The target is the flagellar protein FliS from Caulobacterales: MTTTNARAFGAYAAARNLNQNPRDVLAAVHEELYRAIASAKSAHEAGALDQMCRHAARATQILMVLSTSLDFSSAGPDGAMLRRFYRSLLETITEASRRSIISPSYQKSLDLLQPFCKCLRGKE

The starting design is an 83-residue minibinder: MSDKNDFSFINRLIDVMLEQKQFLKEVKEDNGDKEYFLRVKKAVIKYISKAYKKALKKSDKEQKKILEYNYRKFIKDVTELDD

Computed backbone of the complex, before any changes:
Amino acid sequence: MTTTNARAFGAYAAARNLNQNPRDVLAAVHEELYRAIASAKSAHEAGALDQMCRHAARATQILMVLSTSLDFSSAGPDGAMLRRFYRSLLETITEASRRSIISPSYQKSLDLLQPFCKCLRGKE
Amino acid sequence: MSDKNDFSFINRLIDVMLEQKQFLKEVKEDNGDKEYFLRVKKAVIKYISKAYKKALKKSDKEQKKILEYNYRKFIKDVTELDD
């Protein structure tokens, strides 16, 4: 009845229509992205390729939504930099999951995302 | 409500199929390890098949036709990557 990964995307779109607090919705989406990358990393390390592919695909879908669906026009140069950041993560996760060896890029991506998650929740 | 026609879910799944086909092509081209490619391909087909089955349960007659066509094409295209 309640949310799964696909439903987190649906909740984000609905919140935009229902005038929910966009910062909280955006924070939840970034936290879900963080969890997807962390889960993909763990599954890859364990050789659980079914799970790795599912979590990596979820991460890339979130990143595509973030890079293409958000209106960055009011953010100016910061918006362009943020879009480039999401596309860079997308490329990084795709590259990390293409190879059988475990890439340090998974952890690097998590480290880059953590400040965004904290900032969106108003921590720091 | 996000969509009255509910075709957005269908289009999103089709987009995922296209993206995953491209991903598998890159895994094949990037790896000399055929075993990894075959394992990843199996994993992708498994989760796409699961998502497809869920989508069919929510779909009307028209939506099922679109989904079934795209899913069959996806499976055919992915299977042909072994060639």
């Amino acid at each position: 009845m309640t949310t799964t990964n696909a439903r987190a995307f649906g909740a984000y779109a609905a919140a935009r229509n229902l005038n929910q607090n966009p910062r909280d919705v955006l924070a939840a989406v970034h936290e879900e992205l963080y969890r997807a990358i962390a889960s993909a990393k763990s599954a890859h390390e364990a050789g659980a390729l079914d799970q790795m592919c599912r979590h990596a695909a979820r991460a890339t879908q979130i990143l595509m939504v973030l890079s293409t669906s958000l209106d960055f026009s009011s953010a100016g140069p910061d918006g362009a930099m943020l879009r480039r950041f999401y596309r860079s993560l997308l490329e990084t996760i795709t590259e990390a999951s293409r190879r059988s060896i475990i890439s340090p890029s998974y952890q690097k991506s998590l480290d880059l995302l953590q400040p965004f998650c904290k900032c969106l929740r108003g921590k720091e | 409500m996000s969509d009255k026609n509910d075709f957005s879910f269908i289009n999103r799944l089709i987009d995922v199929m296209l993206e995953q086909k491209q991903f598998l092509k890159e895994v094949k081209e990037d790896n000399g390890d055929k075993e990894y490619f075959l394992r990843v391909k199996k994993a992708v087909i498994k989760y796409i098949s699961k998502a497809y089955k869920k989508a069919l349960k929510k779909s009307d007659k028209e939506q099922k036709k679109i989904l079934e066509y795209n899913y069959r094409k996806f499976i055919k295209d992915v299977t042909e990557l072994d060639d």

The site is mostly helical. The target's Leu49, Asp50, Cys53 and Ala57 face the binder's second helix, while its Thr94, Ser97 and Arg98 face the first. Target Gly47, Arg99 and Ser100 sit in neighboring loops. All structures and binding effects here are predicted from modelled interfaces, not measured. Each candidate edits the binder and is compared with the baseline, the best design so far.

Which is predicted to bind more tightly, the baseline or a candidate changing arginine 39 to tryptophan?

Result: The baseline, by far. On the second helix, Arg39 hydrogen-bonds to the backbone of target Gly47 and rests against target Leu49. With tryptophan, the binder cannot be placed reliably. A rigid double ring may fit poorly where a flexible, charged chain lay.

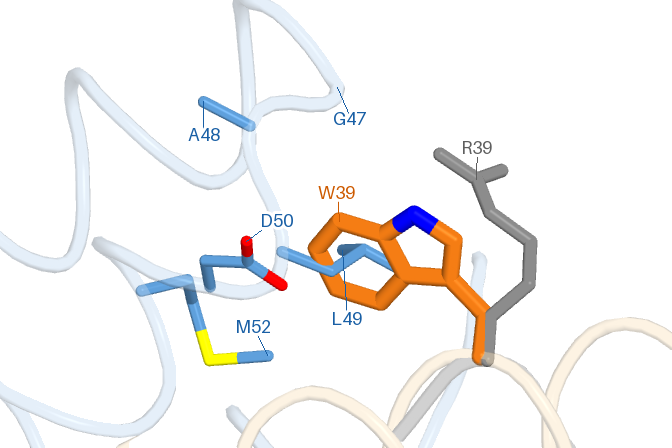
Arginine 39 to tryptophan, overlaid on the baseline pose near target Gly47 and Leu49, with the old side chain gray, the new one orange and target residues blue. Each close-up shows one of several predicted models, with close polar atoms joined by dashes; the discussion ignores those that don't recur across predictions.

Gain, loss or no change from glutamate 26 to serine?

Result: Essentially no predicted change. Glu26, on the first helix, forms a salt bridge with target Arg98, which serine only grazes. That charge pair appears dispensable.

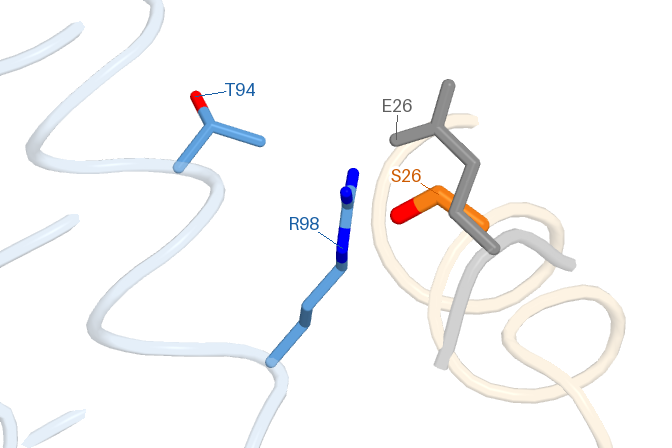
Glutamate 26 to serine, beside target Thr94 and Arg98.

How does a candidate combining arginine 12 to lysine, glutamate 26 to valine and lysine 46 to arginine fare?

Result: Worse, in the prediction. Binder Arg12 and Lys46 only brush target Gln61 and Asp50, respectively, while Glu26 holds the bridge that just seemed expendable. The candidate's placement is uncertain, and the old contacts do not identify a culprit.

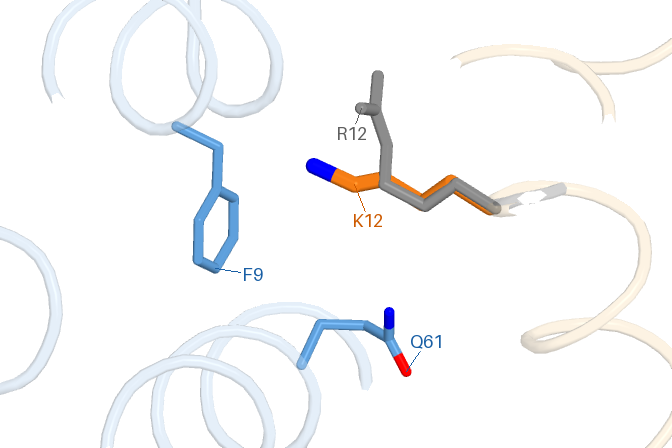
Arginine 12 to lysine, overlaid on the baseline pose near target Phe9 and Gln61.

Is aspartate 30 to glutamine harmful or helpful?

Result: Harmful, the modelling suggests. From the first helix, Asp30 makes salt bridges with target Arg98 and Arg99. Neutral glutamine cannot, and no dependable binding arrangement emerges. Lost charge pairing may contribute, though one substitution cannot show that an acid is required.

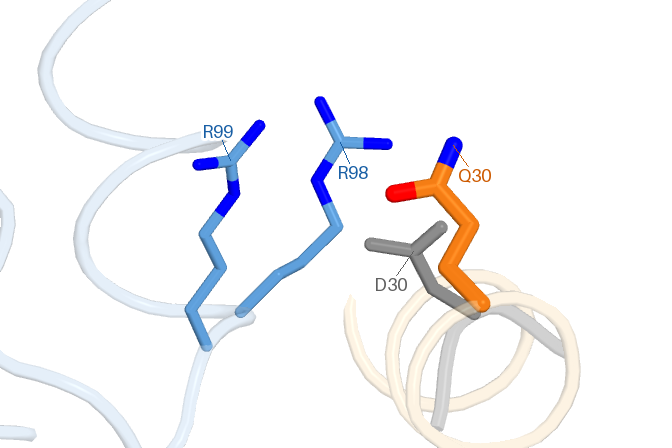
Aspartate 30 to glutamine, beside target Arg98 and Arg99.

Would arginine 12 to asparagine be expected to raise or lower binding?

Result: Neither, most likely. Asparagine settles against target Gln61, which arginine only skims, but this extra contact from the first helix apparently counts for little. The starting design remains the baseline.

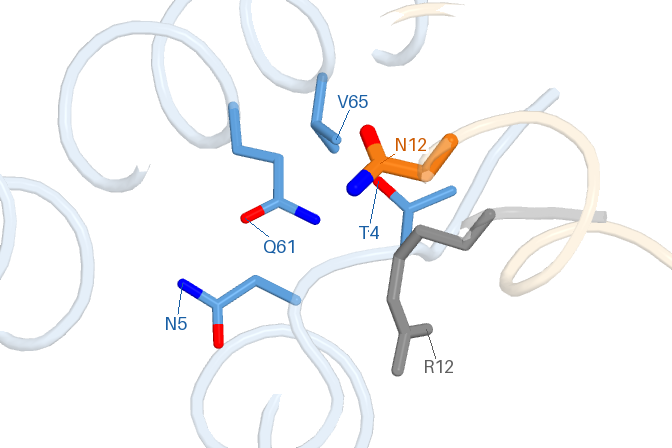
Arginine 12 to asparagine, near target Gln61 and Val65.

Following aspartate 30 to alanine and arginine 39 to methionine, how does the binder compare with the baseline?

Result: It is predicted to bind far worse. Alanine cannot form salt bridges to target Arg98 and Arg99. Methionine is long and flexible but cannot donate arginine's hydrogen bond to target Gly47. The binder has no clear placement, and either edit could be responsible.

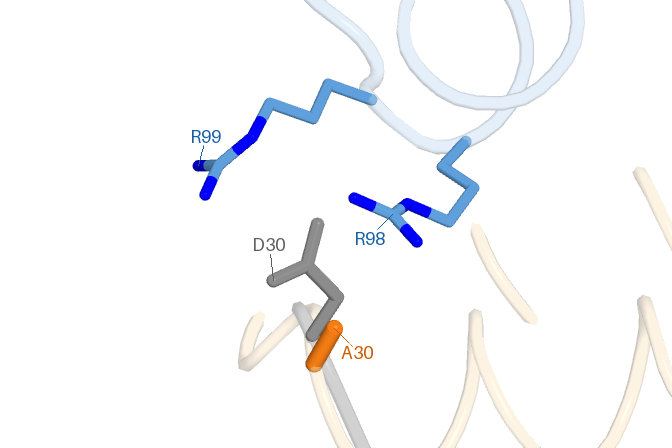
Aspartate 30 to alanine, overlaid on the baseline pose beside target Arg98 and Arg99.

Which binds more tightly in the model, the baseline or a candidate with phenylalanine 23 to glutamate, tyrosine 36 to arginine and lysine 46 to glutamate?

Result: The baseline, by a wide margin. Phe23, on the first helix, lies against target Thr94, Ser97 and Arg98. Tyr36, on the second, nestles among target Leu49, Arg98, Arg99 and Ser100 and hydrogen-bonds to the backbone of Ser97 and Arg99. Both rings give way to charged chains, and Glu46 puts an acid near target Asp50. Any of these could explain why no convincing complex forms.

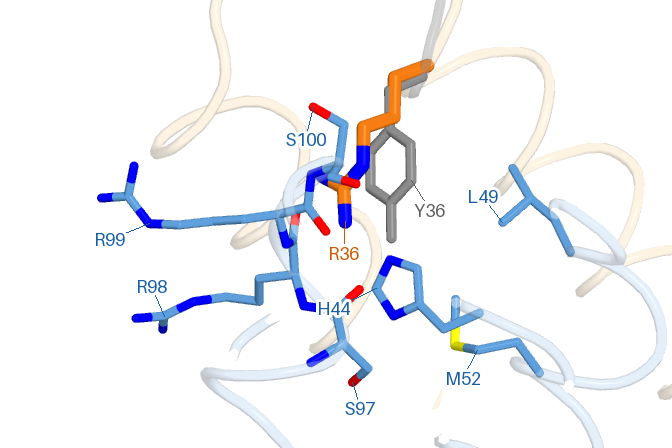
Tyrosine 36 to arginine, overlaid on the baseline pose among target Leu49, Ser97, Arg98 and Arg99.

Gain, loss or no change from valine 16 to glycine, glutamate 19 to proline and asparagine 31 to glutamine?

Result: A predicted loss. Binder Val16 and Glu19 make only glancing contact with target Gln61 and Met64, but glycine and proline both tend to destabilize a helix. Asn31, in the binder's loop, hydrogen-bonds to the backbone of target Arg98, and glutamine may overreach. With the geometry unresolved, these explanations cannot be separated.

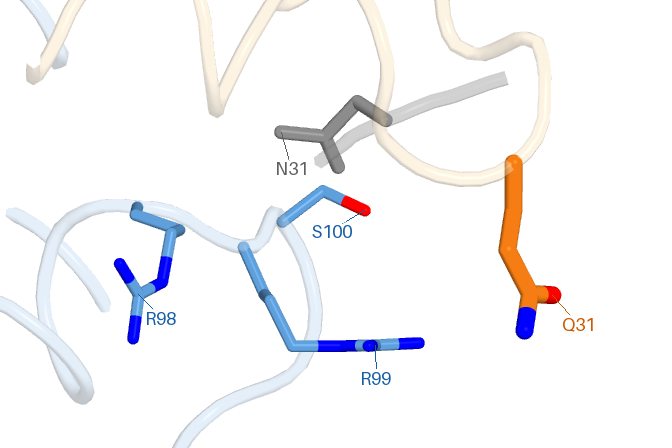
Asparagine 31 to glutamine, beside target Arg98, Arg99 and Ser100.

How does asparagine 31 to phenylalanine fare?

Result: Far worse, as computed, with no trustworthy placement. Phenylalanine adds bulk and cannot make the side-chain hydrogen bond to target Arg98's backbone. This loop position seems to suit a short, polar residue.

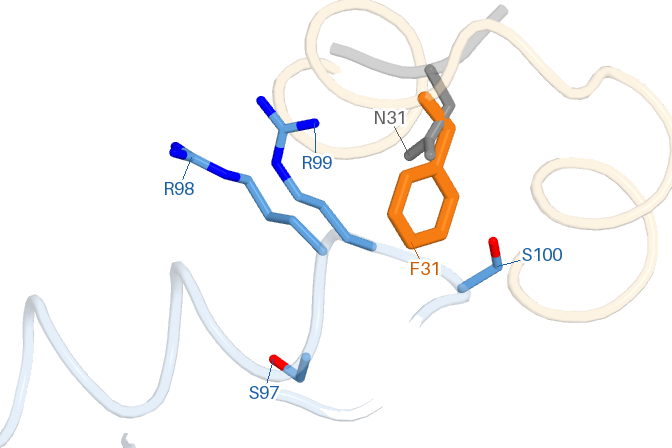
Asparagine 31 to phenylalanine, overlaid on the baseline pose near target Arg98 and Arg99.

Is aspartate 33 to glutamine harmful or helpful?

Result: Very harmful, by prediction, leaving the binding geometry in doubt. Asp33 has no consistent target contact, so contacts do not explain this. It may help shape the loop between the binder's first two helices.

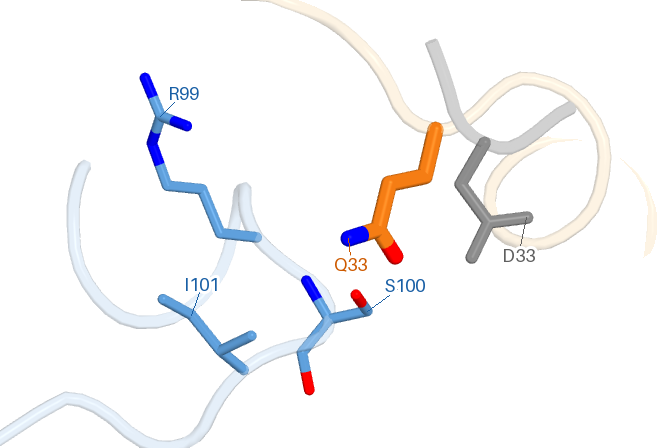
Aspartate 33 to glutamine, overlaid on the baseline pose near target Arg99, Ser100 and Ile101.

Would alanine 43 to glycine be expected to raise or lower binding?

Result: Raise it, most likely. On the second helix, Ala43 presses against target Asp50 and Cys53. Glycine hardly reaches Asp50, but binder Lys46 now rests against that residue. Removing a methyl group may let the helix seat more comfortably. This candidate becomes the baseline.

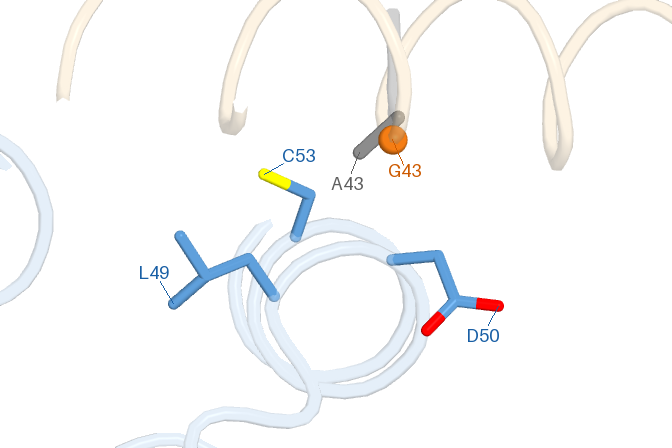
Alanine 43 to glycine, facing target Leu49, Asp50 and Cys53.

Following phenylalanine 23 to isoleucine and arginine 39 to alanine, how does the binder compare?

Result: Its predicted binding is much poorer, and its position unclear. Isoleucine replaces the flat ring lying against target Ser97 and Arg98, while alanine removes the chain reaching target Gly47 and Leu49. Either loss could matter.

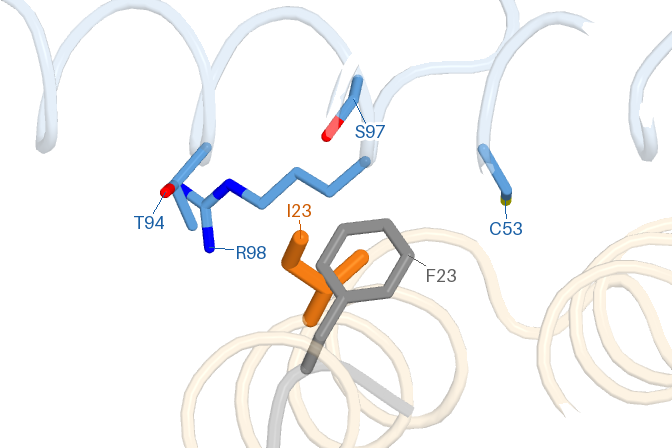
Phenylalanine 23 to isoleucine, near target Thr94, Ser97 and Arg98.

Which is predicted to bind more tightly, the baseline or a candidate with aspartate 30 to lysine, tyrosine 47 to phenylalanine and alanine 51 to glutamate?

Result: The candidate. On the second helix, Phe47 keeps tyrosine's contacts with target Cys53, Arg54 and Ala57, so the hydroxyl seems unnecessary. Neither residue at binder position 51 steadily touches the target. Lys30 trades a salt bridge for a like charge near target Arg98, and binder Arg39 loses its hydrogen bond to target Gly47. The contacts do not explain the gain, but position 30 evidently need not be acidic in this combination. All three edits join the baseline.

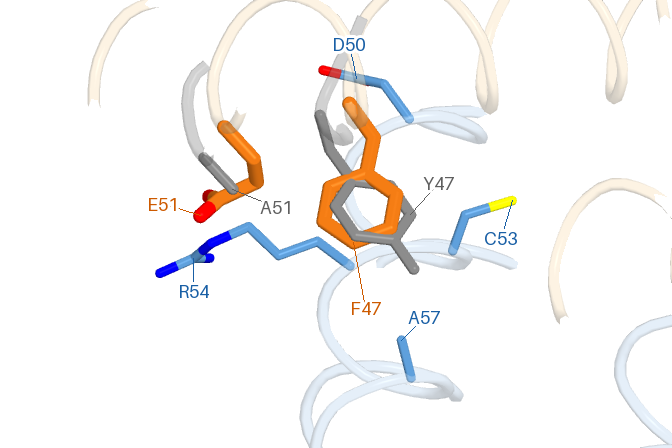
Tyrosine 47 to phenylalanine and alanine 51 to glutamate, near target Cys53, Arg54 and Ala57.

Gain, loss or no change from arginine 39 to valine?

Result: A large predicted loss, with no well-defined complex. Arg39 now only leans on target Leu49, so its former hydrogen bond cannot be the whole story. Given that tryptophan also fares badly, arginine's flexible reach and charge may matter more than simple hydrophobic contact.

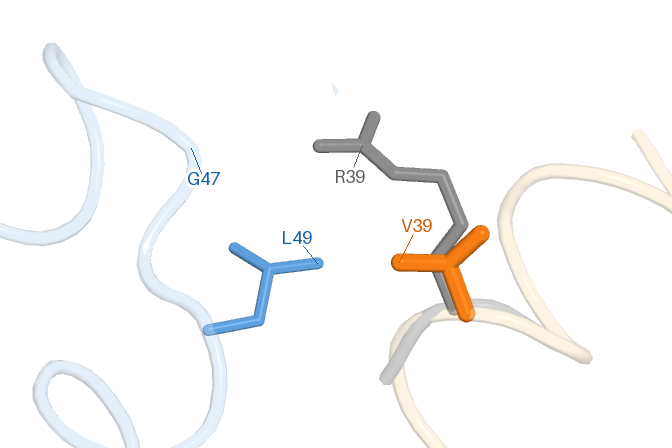
Arginine 39 to valine, overlaid on the baseline pose beside target Gly47 and Leu49.

How does a candidate with glutamate 19 to glutamine and glutamate 26 to serine fare?

Result: Better, in the prediction. Glu19 has no regular target contact in this baseline, whereas glutamine lies against target Thr60. Ser26 again gives up the salt bridge to target Arg98. Binder Val16 now packs against target Gln61, and binder Lys30 against Arg98, suggesting a snugger first helix. Serine alone was neutral on the starting design, but glutamine is never tested alone, so credit stays with the pair. Both are carried forward.

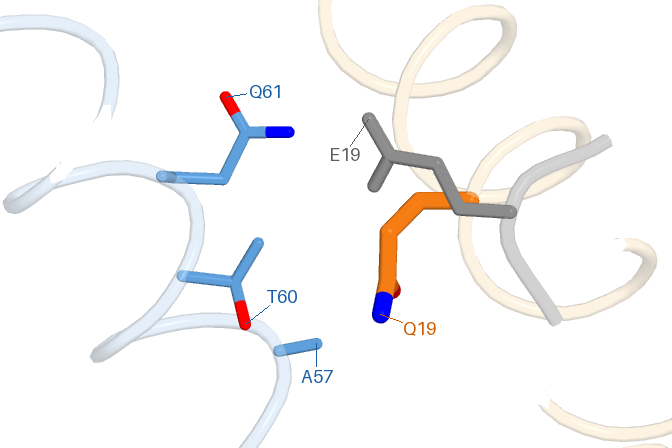
Glutamate 19 to glutamine, near target Ala57, Thr60 and Gln61.

Is combining phenylalanine 23 to tyrosine, asparagine 31 to glutamine and tyrosine 36 to leucine harmful or helpful?

Result: Strongly harmful, as modelled, with no credible docking arrangement. Leucine cannot make Tyr36's hydrogen bonds to target His44 and the backbone of Ser97 and Arg99. Gln31 lengthens the side chain that bonds to target Arg98's backbone, and Tyr23 adds a hydroxyl to a packed ring. Their separate costs are unknown.

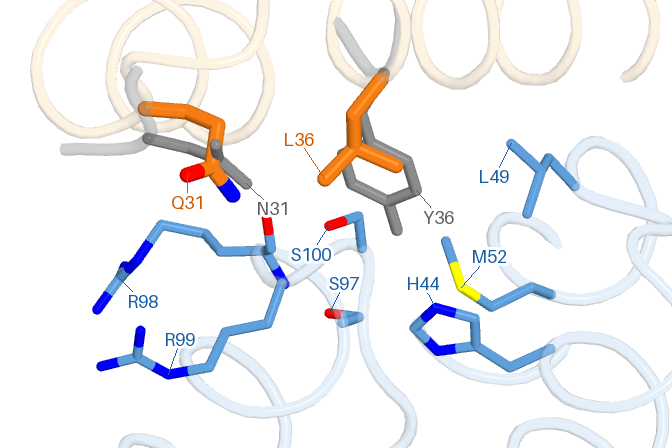
Tyrosine 36 to leucine and asparagine 31 to glutamine, overlaid on the baseline pose near target His44, Ser97, Arg98 and Arg99.

The best design overall carries Gln19, Ser26, Lys30, Gly43, Phe47 and Glu51. It has a confidently modelled interface and is predicted to bind far better than the start: MSDKNDFSFINRLIDVMLQQKQFLKSVKEKNGDKEYFLRVKKGVIKFISKEYKKALKKSDKEQKKILEYNYRKFIKDVTELDD

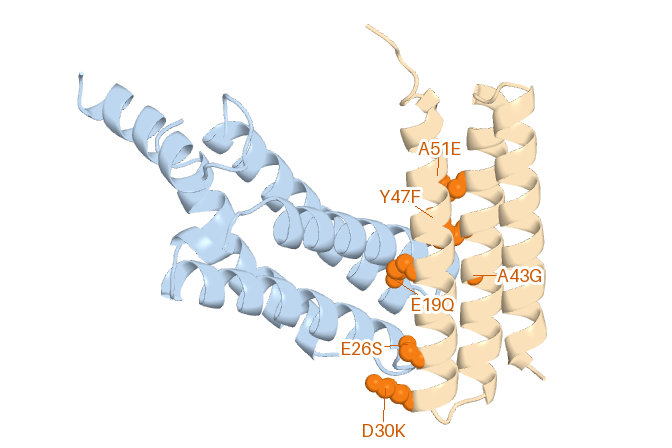
The final complex, with the target pale blue, the binder pale orange and side chains that differ from the start as orange spheres.

So what does this target want? The predictions favor keeping binder Arg39 against target Leu49, with short, polar Asn31 and Asp33 in the loop. In the final model, these two hydrogen-bond to target Arg98's backbone and Ser100, respectively. Binder Phe23 and Tyr36 supply aromatic packing around target Ser97 and Arg98, with Tyr36 adding hydrogen bonds, although neither is tested alone.

Along the binder's second helix, the predictions favor tiny Gly43, with Lys46 forming a salt bridge to target Asp50, Val44 against target Cys53 and an aromatic ring at 47. On the first, neutral Gln19 and Val16 meet target Thr60 and Gln61. The target's arginines do not demand acids at binder positions 26 and 30, though glutamine at 30 is disfavored. Above all, the predictions argue against hydrophobic replacements at 39, bulk at 31 and glutamine at 33.